Shaping a minibinder to a beta flower domain

A lone phenylalanine stands amid a long loop of glycines, prolines and arginines in our target, a bacterial 4-fold beta flower domain-containing protein. Facing it is a helical minibinder of 92 residues. All the structures and binding effects discussed here are computed, not measured.

The target: MSDWIFGKNGQATMILNDDCIRNNRGQVIAWLNGDNVHSLRGQHVGWFEAGVLYDNRNQALGFLRNSTGYLPSRPGIGGTPGTPGFAGRPGRPGLAGAPGKPGRGGWSQNDLATYFNA

The starting binder: EEELIKEAVKLAKELGAKDPINIAQWVYQLLDVENGDFISEEFFKEIEDLTKQFFKDRGLDYSDMNKYSKEVDKYMNEKFGPRLVEYFKEYL

Each trial makes one mutation in the running best, initially the starting binder.

Trial 1. How does Thr51→Tyr compare with the running best in affinity? Result: it is predicted to fall short. In the binder's third helix, Thr51 touches target Gly85 and hydrogen bonds to the backbone of Phe86. Tyrosine touches both but gives up the bond, and binder Ile47 loses contact with Phe86. A small polar side chain seems to suit this exposed backbone better.

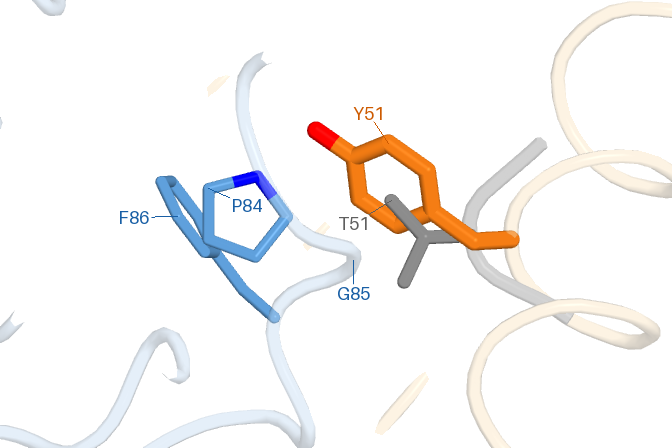
Thr51→Tyr beside target Pro84, Gly85 and Phe86, with the old side chain gray, the new one orange and target residues blue. Dashes in these pictures mark polar contacts in a single prediction; a bond that most other predictions lack is treated as absent in the text.

Trial 2. Would Tyr28→Ser make binding worse or better? Result: far worse, by prediction. From the second helix, Tyr28 lies against target Gln27 and Ala87, spanning separate loops. The serine variant cannot be placed reliably on the target, so its contacts are unknown, but so small a side chain probably cannot replace the ring's broad surface.

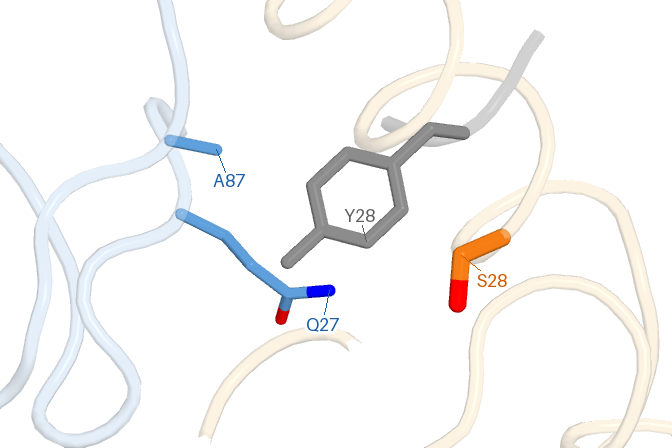
Tyr28→Ser, laid onto the earlier design's pose, with target Gln27 and Ala87.

Trial 3. Is Met76→Ile a poorer binder than the running best? Result: yes, a poorer one in the modelling. Met76, in the fourth helix, rests against target Ala87. Isoleucine meets Gly88 instead, while binder Ile47 and Thr51 lose their hold on Phe86. A branched side chain may fit here less readily than flexible methionine.

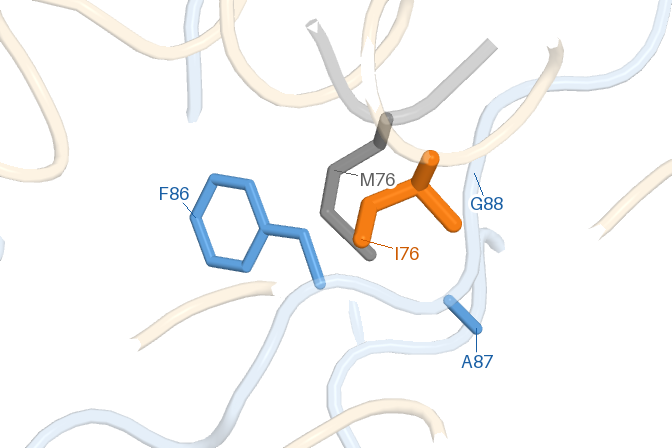
Met76→Ile near target Phe86, Ala87 and Gly88.

Trial 4. Up, down or flat: binding after Glu41→Ala? Result: predicted to go sharply down. Glu41, in the third helix, forms a salt bridge with target Arg25, which alanine cannot do. No dependable arrangement of the complex emerges for this variant. The lost charge is a plausible cause, though an effect on the binder's own structure cannot be excluded.

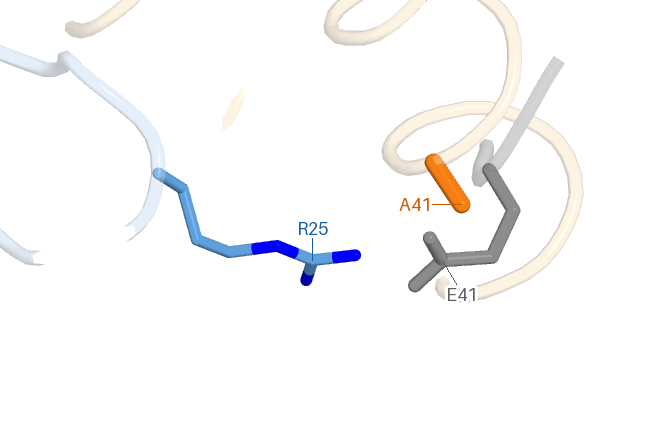
Glu41→Ala, laid onto the earlier design's pose, with target Arg25.

Trial 5. Would swapping in Ala17→Leu improve our binder? Result: yes, a predicted improvement. Ala17, in the loop after the first helix, has no lasting contact with the target. Leucine reaches target Gly91 and Arg92, and binder Leu15 gains a backbone hydrogen bond to Gly94, although Trp26 loses its bond to Gly91. The longer hydrophobic side chain probably covers loop surface that alanine leaves open. Leu17 is carried forward in the running best.

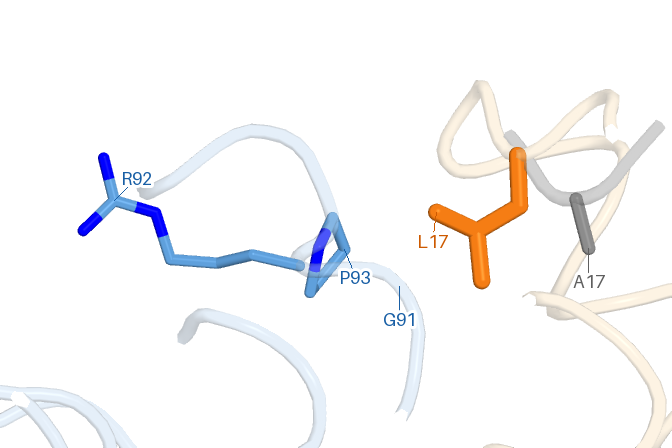
Ala17→Leu beside target Gly91, Arg92 and Pro93.

Trial 6. How does Gln29→Met measure up to the running best? Result: its computed affinity is lower. Gln29, in the second helix, touches target Gln27 and Pro90 and hydrogen bonds to the backbones of Val28 and Gly88. Methionine keeps the touches and adds Val28 and Ala87, but makes neither bond. Burying backbone polar groups against a nonpolar side chain may be the cost.

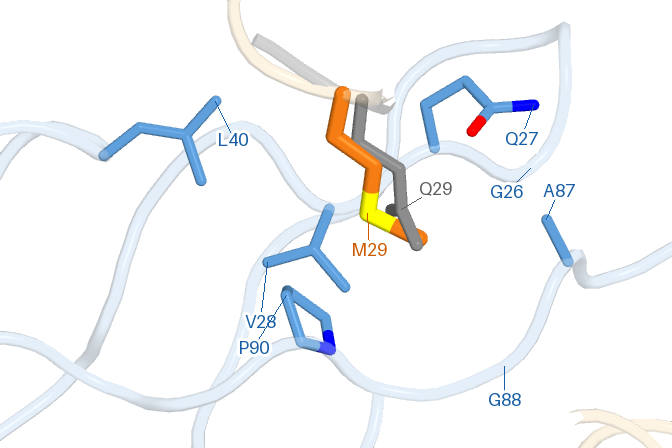
Gln29→Met among target Gly26, Gln27, Val28, Leu40, Ala87, Gly88 and Pro90.

Trial 7. Would Asp64→Trp weaken binding or strengthen it? Result: neither, according to the prediction. Asp64, in the loop before the fourth helix, only grazes target Met1, and tryptophan does no more. Extra bulk apparently achieves little at the rim, where it finds almost nothing to cover. Asp64 stays.

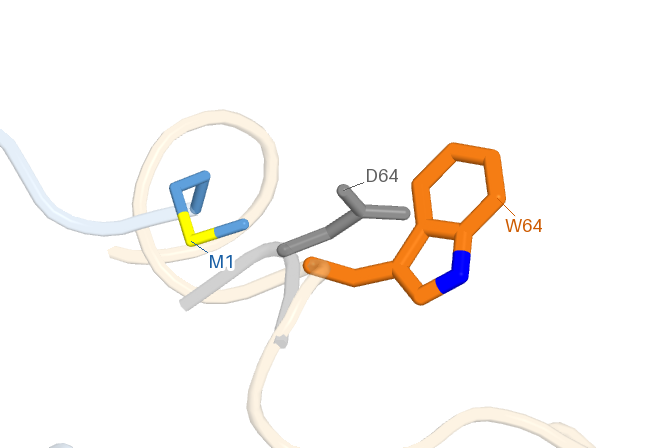
Asp64→Trp near target Met1.

Trial 8. Does Ile47→Leu give a poorer binder? Result: yes, weaker binding is expected. Ile47, in the third helix, lies along target Gly85, Phe86 and Ala87, whereas leucine retains only Ala87. The two side chains are equal in size and similarly hydrophobic, so the position of the branch is the likely difference.

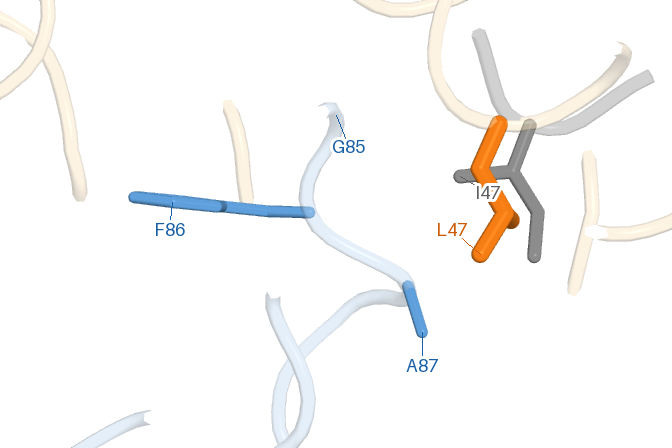
Ile47→Leu beside target Gly85, Phe86 and Ala87.

Trial 9. Does binding rise, fall or hold after Leu15→Ile? Result: it falls in the prediction. Leu15, in the first helix, contacts target Arg41 and Pro93, and its backbone bonds to Gly94. Isoleucine keeps only Pro93, and neighbouring binder Leu17 slips off Arg92. This reverses the previous swap and also loses, suggesting that each site selects a particular shape.

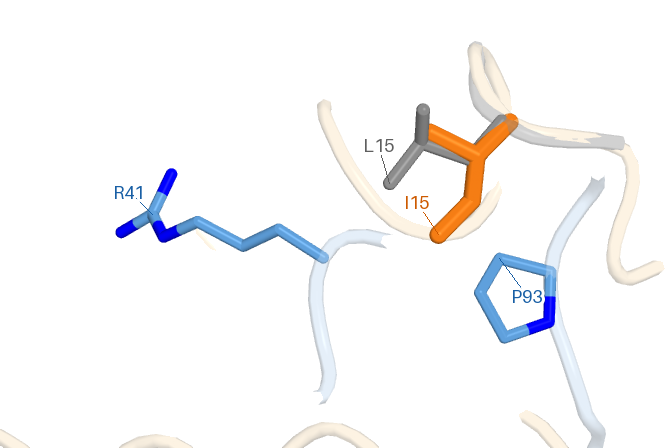
Leu15→Ile with target Arg41 and Pro93.

Trial 10. Would Gln29→His be an improvement on the running best? Result: no, it is modelled as a lateral change. Histidine touches target Gln27, Val28 and Pro90 but, like methionine, lacks glutamine's hydrogen bonds to the target backbone. Losing those bonds therefore cannot alone explain methionine's setback. Perhaps a polar ring is simply easier to accommodate here. Gln29 stays.

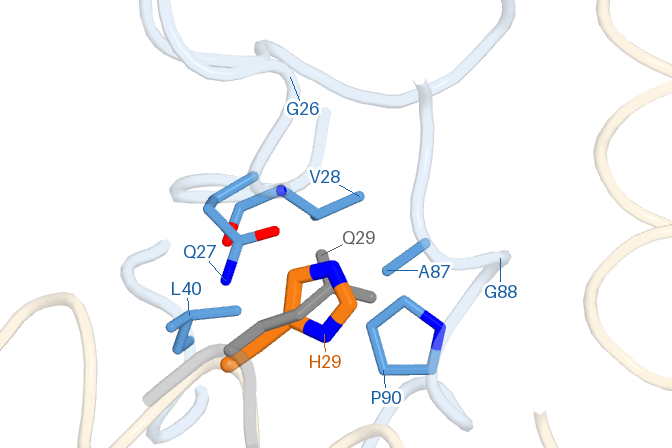
Gln29→His among target Gly26, Gln27, Val28, Leu40, Ala87, Gly88 and Pro90.

Trial 11. Where does Asp73→Glu stand against the running best? Result: a close match in predicted affinity. Asp73, in the fourth helix, forms a salt bridge with target Arg22 and touches Gly88 and Arg89. Glutamate lets go of Gly88 but preserves the rest. With the charge retained, the extra length seems tolerable. Asp73 stays.

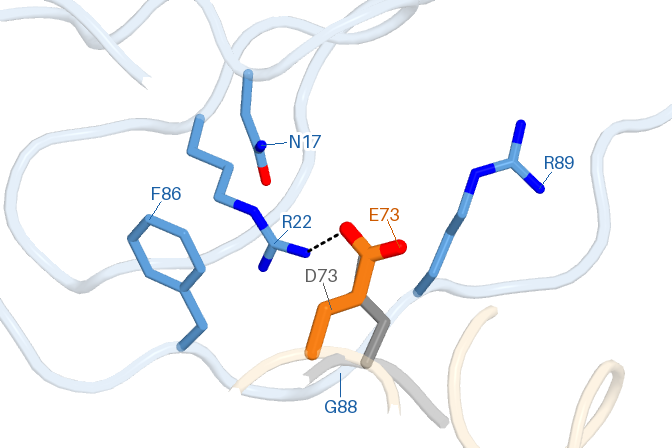
Asp73→Glu with target Asn17, Arg22, Phe86, Gly88 and Arg89.

Trial 12. Would binding be worse or better with Leu30→Asp? Result: worse, as computed. Leu30, in the second helix, nestles against target Leu40 and Arg41. Aspartate trades that packing for a salt bridge with Arg41, which already has a partner in binder Glu34. The new charge pair probably cannot repay the loss of hydrophobic contact.

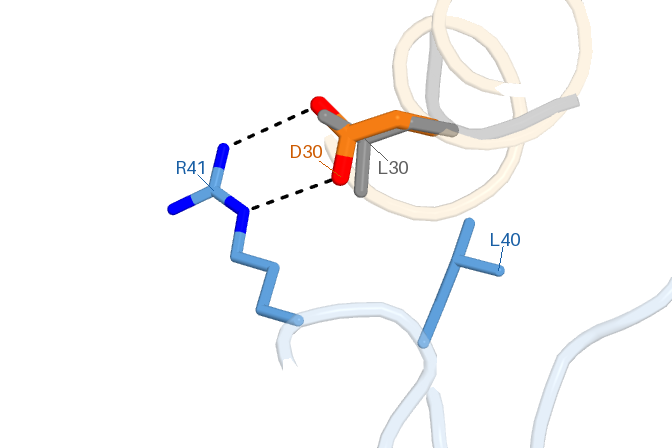
Leu30→Asp beside target Leu40 and Arg41.

Trial 13. Is the Phe80→Met variant the weaker binder? Result: yes, it is predicted to be weaker. Phe80, in the fourth helix, touches target Ala87, while methionine makes no consistent target contact. Binder Asp32 and Asp37 also lose their salt bridges to target Arg25. The rigid ring may both cover Ala87 and steady the surrounding helices.

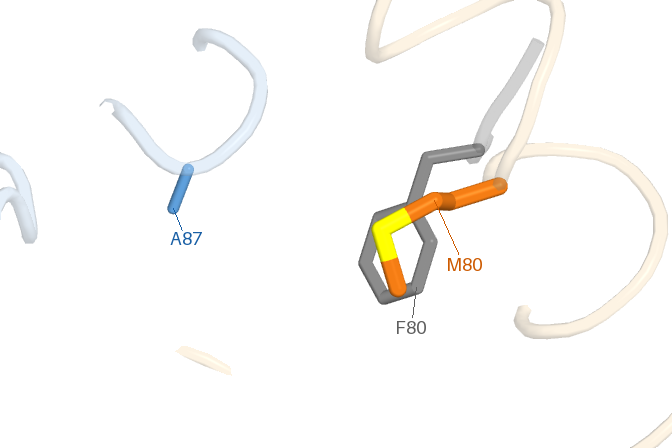
Phe80→Met near target Ala87.

Trial 14. Up, down or flat: what follows Asn66→Met? Result: predicted binding goes up. Asn66, in the fourth helix, hydrogen bonds to target Asn17. Methionine forfeits that bond but settles against target Ser2, Asp3, Trp4, Ile15 and Thr83, and binder Ser69 gains contact with Phe86. Filling this partly hydrophobic patch, where strands meet the long loop, appears to outweigh the polar bond. Met66 joins Leu17 in the running best.

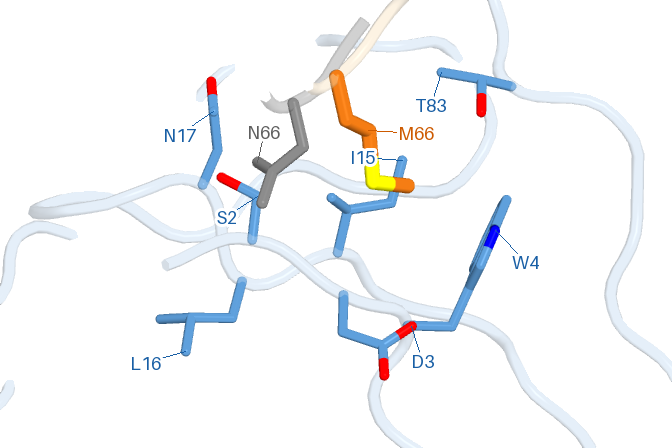
Asn66→Met among target Ser2, Asp3, Trp4, Ile15, Leu16, Asn17 and Thr83.

Trial 15. Would adopting Gln25→Leu improve matters? Result: no, the prediction is a sideways step. Gln25, in the second helix, hydrogen bonds to the backbone of target Ala87 and runs along Gly88, Arg89 and Pro90. Leucine covers the same stretch without the bond, so added hydrophobic contact may roughly offset its loss. Gln25 stays.

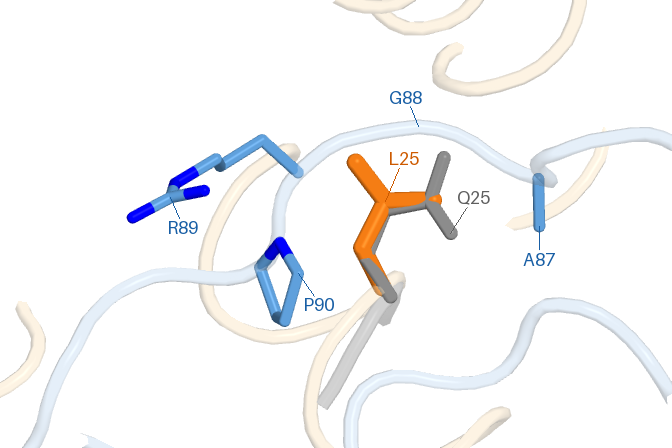
Gln25→Leu along target Ala87, Gly88, Arg89 and Pro90.

Trial 16. How does Met76→Leu compare with the running best? Result: it is predicted to fall far short. Leucine keeps methionine's contact with target Ala87 and even adds Phe86, but binder Gln25 and Tyr28 disengage from Ala87, and Ile47 from Gly85. As with isoleucine, branching may disturb the neighbours, although the contacts do not fully explain so large a drop.

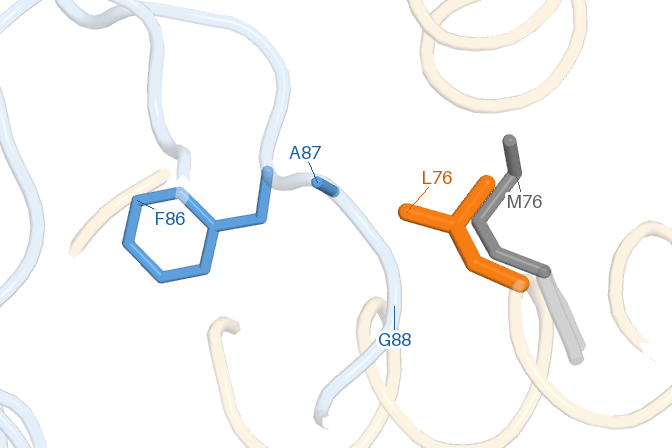
Met76→Leu near target Phe86, Ala87 and Gly88.

Trial 17. Would Tyr62→Phe make binding worse or better? Result: neither, in the modelling. From the loop before the fourth helix, Tyr62 hydrogen bonds to the backbones of target Thr83 and Gly85. Phenylalanine lacks the hydroxyl and merely brushes Thr83, Pro84 and Gly85. Those bonds seem to contribute little overall, perhaps because water can replace them. Tyr62 stays.

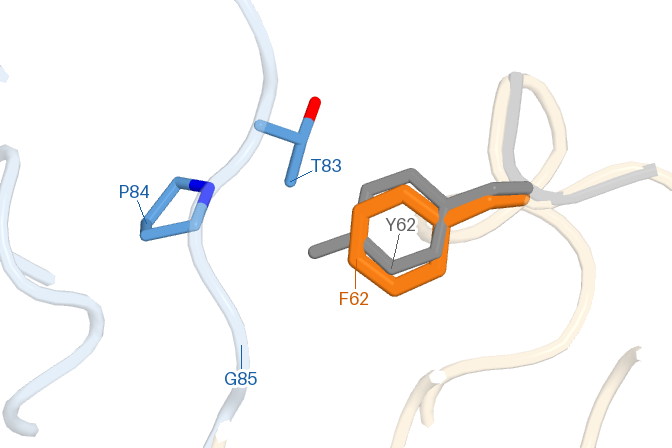
Tyr62→Phe beside target Thr83, Pro84 and Gly85.

The overall best design is Ala17→Leu/Asn66→Met. It is predicted to bind far better than the starting binder, and its interface is modelled with confidence.

Its sequence: EEELIKEAVKLAKELGLKDPINIAQWVYQLLDVENGDFISEEFFKEIEDLTKQFFKDRGLDYSDMMKYSKEVDKYMNEKFGPRLVEYFKEYL

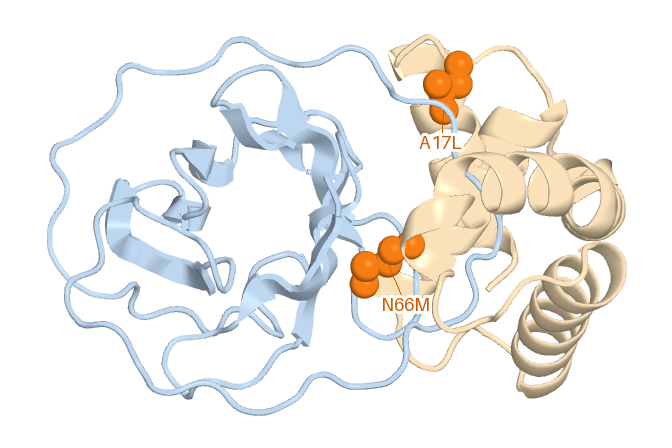
The whole final complex, with the target pale blue, the binder pale orange and the side chains that differ from the start as orange spheres.

What, then, does this target want? The predictions favor close, shape-matched cover of its long loop from Thr83 to Gly94. Around target Gly85 to Ala87, that means the binder's aromatic Tyr28 and Phe80, beta-branched Ile47, unbranched Met76 and small polar Thr51. The gains come from hydrophobic side chains at either end of this stretch: Leu17 against target Gly91 and Arg92, and Met66 against Trp4, Ile15 and Thr83. Near target Arg41, leucine is preferred at binder positions 15 and 30.

The predictions also favor a polar residue, glutamine or histidine, at binder position 29, and keeping Glu41, although its salt bridge is not evident in the final complex. Binder Asp32, Glu34 and Asp73 pair with target Arg25, Arg41 and Arg22 respectively, and position 73 accepts either acid. Binder positions 25, 62 and 64 tolerate the replacements tried. The changes to avoid, on these predictions, are shrinking Tyr28 or Glu41, branching position 76, trading hydrophobic contact for charge at position 30, and assuming that leucine, isoleucine and methionine are interchangeable.